A protein surface rich in small polar side chains is hard to recognize, because each hydrogen bond to a partner must replace one already made with water. The site on the DUF4365 domain-containing protein from Bacillales posed this problem. Its strands and loops displayed threonine, asparagine and serine, interspersed with hydrophobic and positively charged residues. The starting binder was a helical protein of 63 residues.

Target: MLTDEHIKEGLSLAYVSAVAHMAGMDYTQPKFDYGIDGTISEIKVRPDGRRCPNGFKVEFQLKSTVNLSMDSKYITYNLDSKNYNDLVETEIGTPRILIVFYLPRDRNHWLNLSESELVLKHCAWWTCLYGNTPTRNVSKKTVQIPRDQLFDVSALQKIIRDIRGGRFYASL

Starting binder: NYEEKEIYKLLKEYAKYVKKHKVKGSLDELFMKFITEIMKEYGDVLDEDLKDALYEEFKKLMQ

A model of the two together, with the target as the first chain:
């Protein structure tokens, strides 16, 4: 039987997959874990009608928590210092975002299903840490994620659009 | 460690305040307010395991 930590990880990936697929984008996971949990790639219809990846994509690191810290402006999350330093790195070929998925503390409320609906609770927020100062903290670095940066279909479409237009970092 | 002991002391004081003043909110909402406040000073030591342990203690204190 999976641990609760593995179940939460699986549910957070399901959330990201649902958003990516509703956006009409592909979602892939790396074979080896070097700090990136997945990639979301734009799919374009070429003039000949074939659907292909066009190279515009975003890498993501995905975290989940039942311990939400939130005020009027920010979600706050304690990110492992190594993961933080991976996400601030500027010598990268593909933009990277942090996604934090929030779940209820009671696991009976994580996924509720009836004949009429599937409810995966609750939602995720995202941020980009590109170019921030690396941390010297031994264990954790506190990250503030704008509360208005809900990770939904519209947000993902805008992220990819800004990457394609070469303005993603300027738009942050 | 000493910071963890201080955090538990603050949690006990918070639970007493909430009960005395009948502060409204679910257990989870009240705990979120506590964590949001202590993250300002203790963010470096507040990993998910410590937060989980603090929640279980808070639940006991609020019973």
């Amino acid at each position: 039987m999976l641990t609760d930590e593995h179940i939460k990880e699986g549910l957070s990936l399901a959330y990201v997959s649902a958003v990516a697929h509703m956006a009409g984008m592909d979602y892939t996971q790396p074979k080896f874990d070097y700090g990136i949990d997945g990639t979301i790639s734009e799919i374009k219809v070429r003039p000949d009608g074939r659907r292909c990846p066009n190279g515009f994509k975003v890498e993501f690191q995905l975290k989940s928590t039942v311990n939400l810290s939130m005020d009027s402006k920010y979600i706050t999350y304690n990110l492992d210092s190594k993961n933080y330093n991976d996400l601030v790195e500027t010598e990268i070929g593909t933009p990277r975002i942090l996604i934090v998925f929030y779940l209820p503390r009671d696991r009976n409320h994580w996924l509720n299903l009836s004949e009429s609906e599937l409810v995966l609770k609750h939602c995720a927020w995202w941020t980009c840490l590109y170019g921030n100062t690396p941390t010297r903290n031994v264990s954790k670095k506190t990250v503030q994620i704008p509360r208005d940066q809900l990770f939904d279909v519209s947000a993902l479409q805008k992220i990819i659009r800004d990457i394609r237009g070469g303005r993603f970092y300027a738009s942050l | 460690n000493y910071e963890e002991k201080e955090i538990y002391k603050l949690l006990k004081e918070y639970a007493k305040y909430v009960k005395k003043h009948k502060v409204k909110g679910s257990l989870d909402e009240l705990f979120m307010k506590f964590i949001t406040e202590i993250m300002k000073e203790y963010g470096d030591v507040l990993d998910e395991d410590l937060k989980d342990a603090l929640y279980e203690e808070f639940k006991k204190l609020m019973q």

The binder's second helix lay against target L68, M70, T76 and R105, the following loop reached N78 and N137, and the third helix met T65, N67, N78 and R105. A script chose mutations in the binder and applied them to the template, the best design up to that point. All structures and binding effects here came from a prediction model, so they are plausible estimates and not measurements.

## Variant 1

With M32N, D44E and K51M, predicted affinity was higher, and the variant became the template. N32 kept methionine's contact with target L68, gave up M70, and added hydrogen bonds to Y102 and R105. The longer E44 bonded to the backbone of target T142 instead of N137. M51 still lay against target N67 but lacked lysine's bond to N78, which now engaged the backbone of binder L46. Binder D28 also reached target R105. The new polar pairings may explain the gain, although no single mutation could be credited.

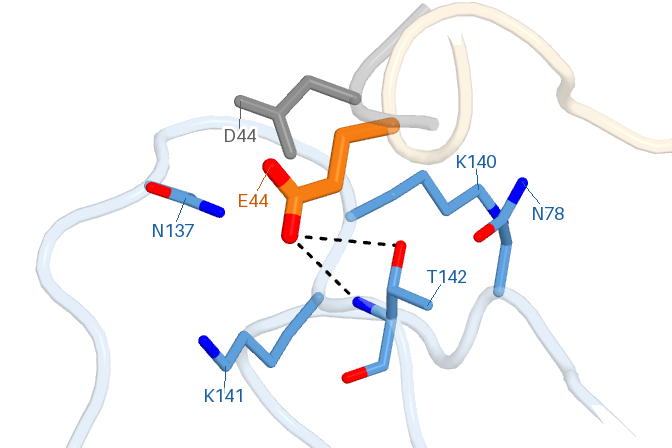
D44E near target N137, K140, K141 and T142, with the old side chain gray, the new one orange and target residues blue. Here and below, any dashes link polar atoms that lie close in one sampled model; the text counts only contacts that most of the models share.

## Variant 2

F31Q with M51R ranked far worse. F31 had rested against target R105, and M51 against N67, but the variant could not be placed reliably on the target. Both mutations exchanged nonpolar surface for groups that are costly to strip of water, a possible reason for the loss.

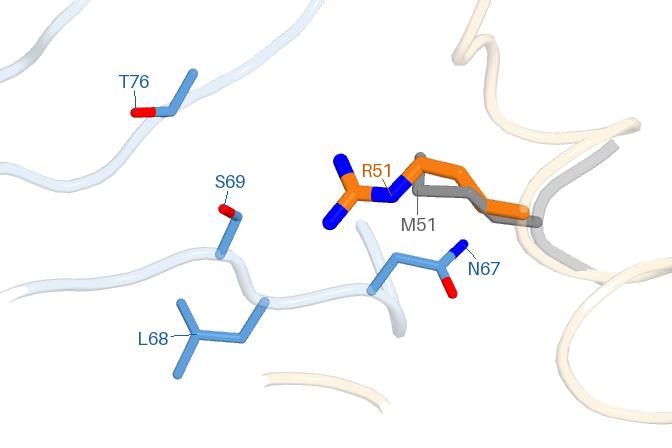
M51R beside target N67, L68, S69 and T76.

## Variant 3

The pair G43Q and M51K was predicted to be very harmful, leaving the binding geometry uncertain. The backbone of G43 had bonded to target N78, and glycine permits loop conformations that other residues resist. Lysine at 51 had been tolerated in the starting binder, so suspicion fell more on G43Q, though it was not tested alone.

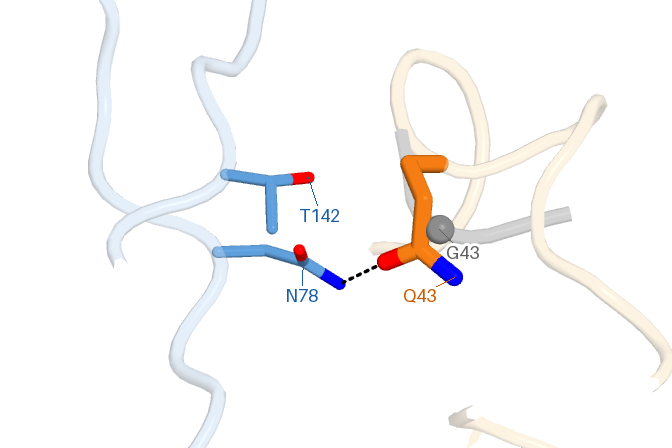
G43Q near target N78 and T142.

## Variant 4

On introducing L46Y, D47S and E48L, the modelled interface deteriorated severely, and no dependable arrangement emerged. L46 had bonded to target N78 through its backbone, while D47 only grazed N78 and K140. E48 had hydrogen-bonded to target T65 and N67, which a leucine side chain cannot do, making that change a plausible culprit.

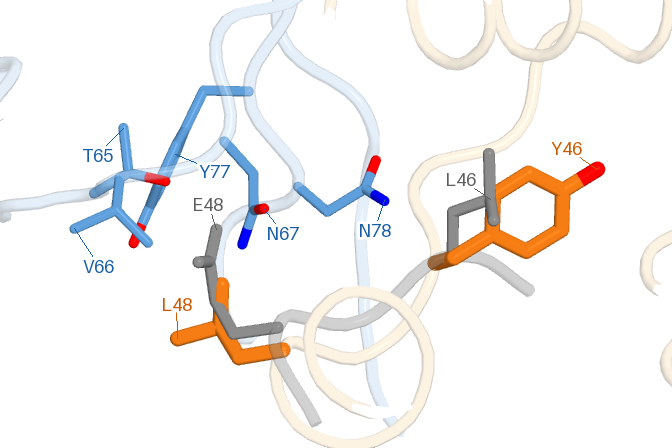
E48L and L46Y, overlaid on the template's pose, with target T65, N67, Y77 and N78.

## Variant 5

T36L and D52Y were expected to hurt binding greatly. T36 had bonded to the backbone of target M70, and D52 to N67. Leucine has no hydroxyl, and tyrosine holds its polar group much farther out than aspartate. Losing these short-reach bonds could explain why the model found no convincing complex.

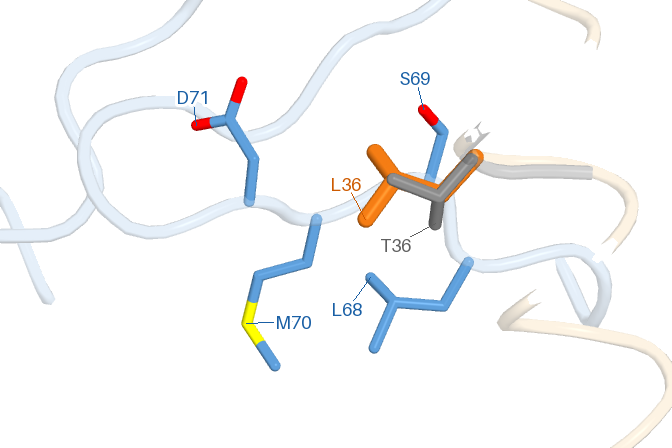
T36L, overlaid on the template's pose, near target S69, M70 and D71.

## Variant 6

Predicted affinity was far lower with N32L, M39Q and Y55M. Leucine could not reproduce the bonds from N32 to target Y102 and R105. M39 had covered target S69 and T76, and the ring of Y55 had leaned on R105. With three contact positions altered and no trustworthy pose, the cause remained unresolved.

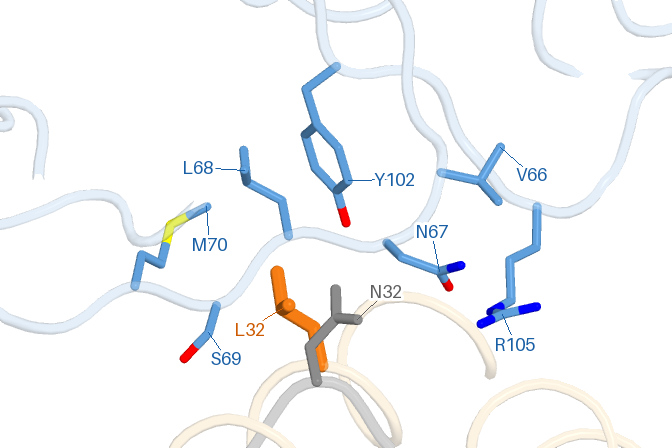
N32L among target L68, M70, Y102 and R105.

## Variant 7

F31Y combined with M39I ranked worse, and the template stayed unchanged. Y31 still touched target R105, and I39 still met S69 and T76, but binder D28 lost its bond to the R105 backbone. The added hydroxyl or the branched isoleucine may have shifted the helix slightly.

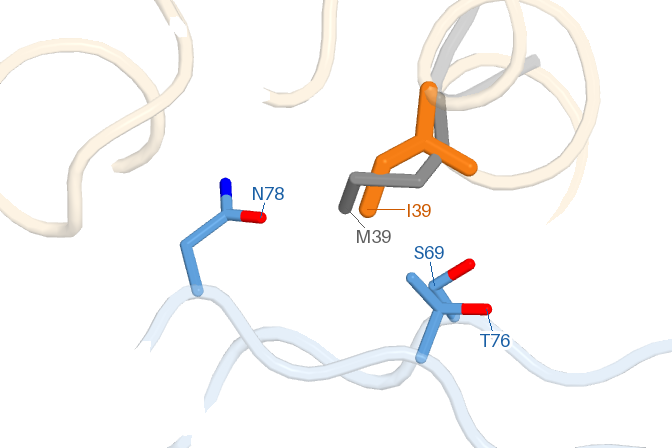
M39I against target S69, T76 and N78.

## Variant 8

E44K and E48A together were predicted to do great harm, and the binder's position became uncertain. E44 had bonded to the backbone of target T142, and lysine there would bring positive charge toward K140 and K141. Alanine at 48 removed the carboxylate that had engaged target T65 and N67. Either change might have sufficed.

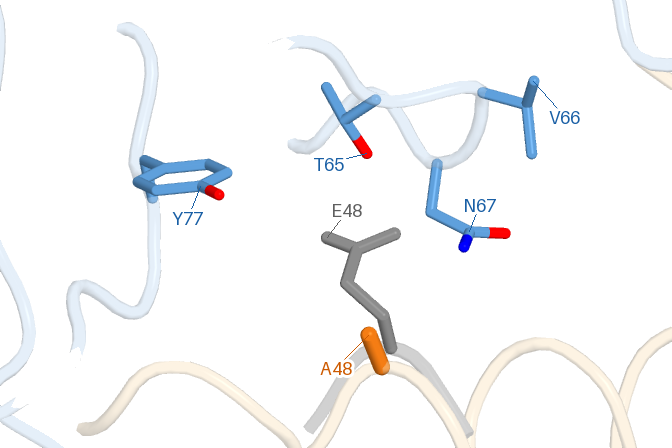
E48A, overlaid on the template's pose, beside target T65, V66 and N67.

## Variant 9

The modelled interface deteriorated sharply with D28A and Y55H. Both original residues had held target R105, D28 through a salt bridge and a bond to its backbone, Y55 through ring contact. Removing the acid while shrinking the ring presumably loosened this hold, and no reliable binding mode remained.

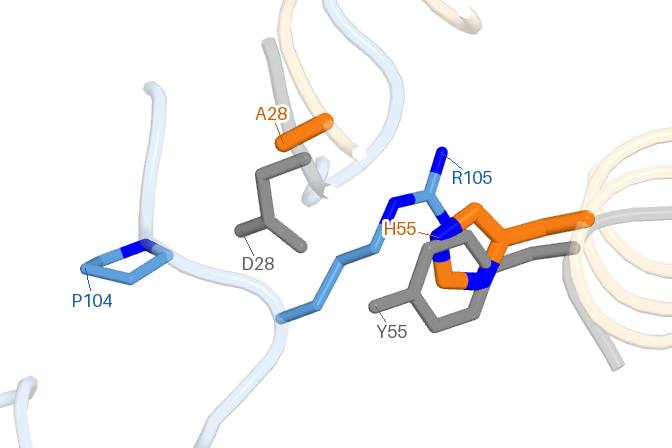
D28A and Y55H around target P104 and R105.

## Variant 10

K33A with L46M was expected to help, and both mutations entered the template. Position 33 had no persistent target contact before or after, and M46 kept the backbone bond to target N78. Binder I35, however, now settled against target N67 and L68. The benefit was perhaps indirect, arising from a small adjustment of the second helix.

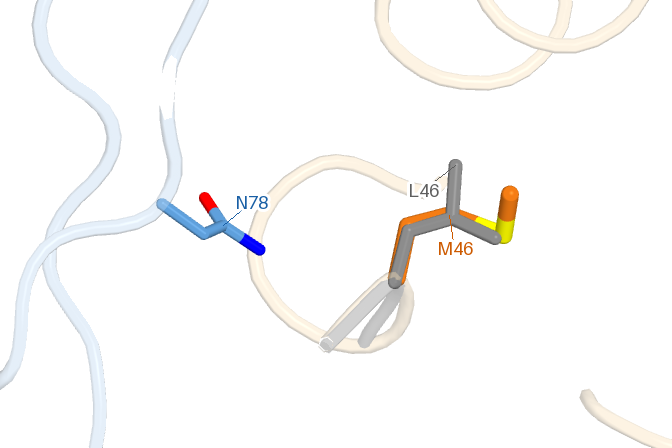
L46M next to target N78.

## Variant 11

Pairing K24E with N32L gave much lower predicted affinity and no credible pose. K24 had made no lasting contact with the target, whereas N32 had bonded to target Y102, R105 and the L68 backbone. As N32L had now accompanied large losses with different partners, the asparagine's polar amide seemed important, although an effect of K24E could not be excluded.

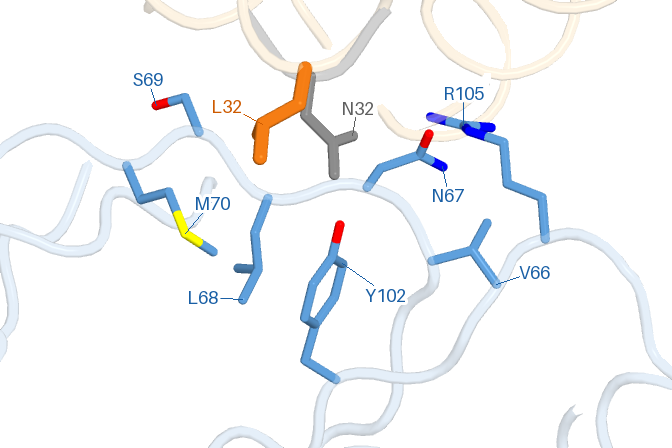
N32L near target N67, L68, Y102 and R105.

## Variant 12

D28Y and E44A ranked far below the template, and the model could not position the binder with confidence. Tyrosine could not replace the salt bridge from D28 to target R105. Alanine was too short to follow E44 along target K141 and T142. Both mutations removed negative charge beside positive target residues, which probably contributed.

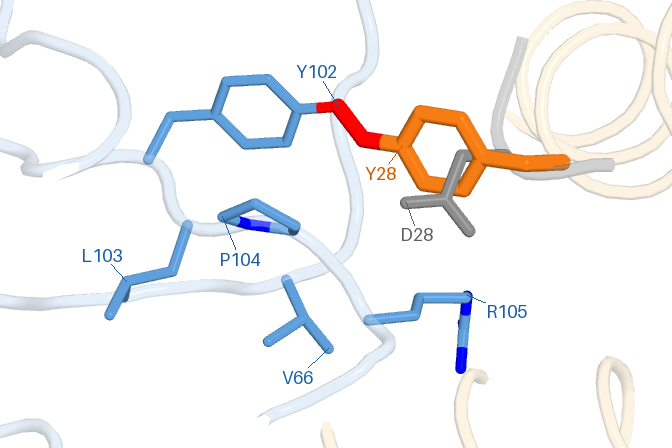
D28Y near target Y102, P104 and R105.

## Variant 13

The combination F31V, D52E and Y55N was predicted to be highly harmful. It removed both aromatic rings flanking target R105. It also lengthened the acid at 52, which had bonded to target N67 and already lay near the like charge of target E5. No well-defined complex was available to distinguish lost packing from a misplaced carboxylate.

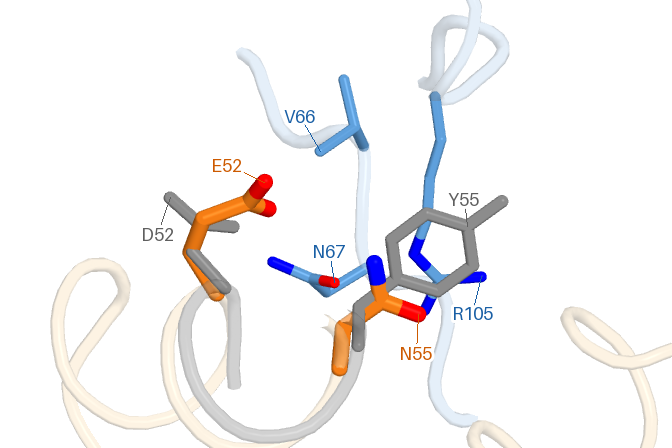
D52E and Y55N near target V66, N67 and R105.

## Variant 14

E44Q with M51S was expected to hurt considerably, and the docking became unreliable. Glutamine preserved the reach of E44 toward target K141 and T142 but not its charge, while serine offered little of the surface that M51 had laid on N67. Charge, packing or both may have mattered.

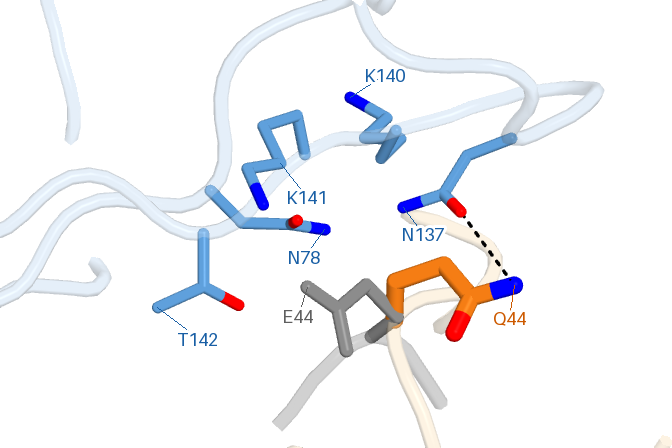
E44Q near target K140, K141 and T142.

## Variant 15

With L10K and F31H, the modelled interface improved, and this variant became the template. Position 10, in the first helix, stayed out of steady contact with the target. H31 only brushed target N67 and R105, where phenylalanine had packed against R105, and binder E44 gained contact with target K140. These modest changes did not clearly explain the gain.

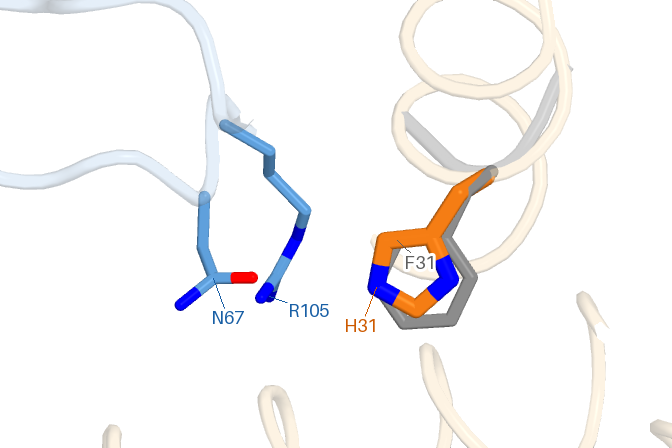
F31H beside target N67 and R105.

## Variant 16

I38M and F58L were predicted to be helpful, and both were kept. Neither position touched the target consistently, before or after. Binder M39 extended its contact to target N78, while D28 ceased to pack against R105. Repacking within the binder was a possible cause, but the contacts alone did not account for the result.

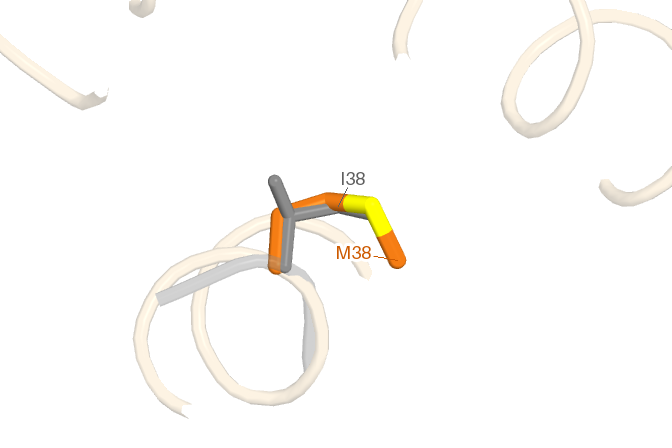
I38M, with no target residue close enough to be drawn.

## What the predictions favored

Variant 16 was the best design overall, ranking far better than the start with a confidently modelled interface. It carried L10K, F31H, M32N, K33A, I38M, D44E, L46M, K51M and F58L.

Final binder: NYEEKEIYKKLKEYAKYVKKHKVKGSLDELHNAFITEMMKEYGEVMDEDLMDALYEELKKLMQ

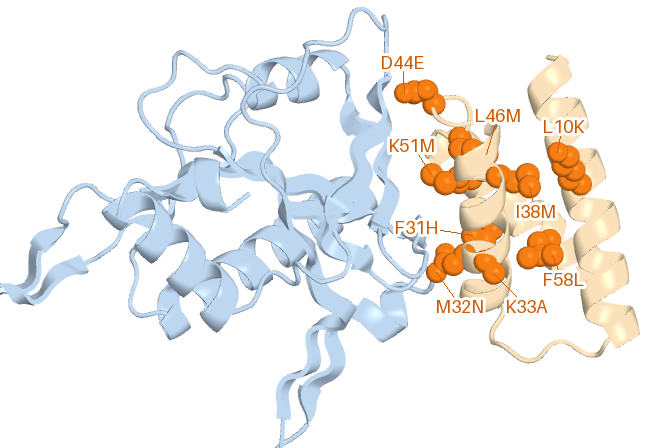
The final complex, with the target pale blue, the binder pale orange and side chains that differ from the start as orange spheres.

The predictions favored a binder that answered this polar site with well-placed hydrogen bonds. In the second helix, N32 engaged target Y102 and the L68 backbone, T36 the M70 backbone, and H31 ultimately N67. The loop offered the backbones of G43 and M46 to target N78. Acids suited four binder positions: D28 at target R105, E44 along K140 to T142, E48 at T65 and N67, and D52 between N67 and R105.

Nonpolar surface filled the gaps, with binder I35 on target N67 and L68, M39 on S69, T76 and N78, M51 on N67, and the aromatic Y55 on R105.

Because mutations always came in groups, the warnings at single positions remained inferences. The predictions argued against removing the interface acids, putting leucine in place of N32 or T36, replacing G43, or giving up the tyrosine at 55. They favored keeping this polar network, M39 and M51 intact while refining the residues around them.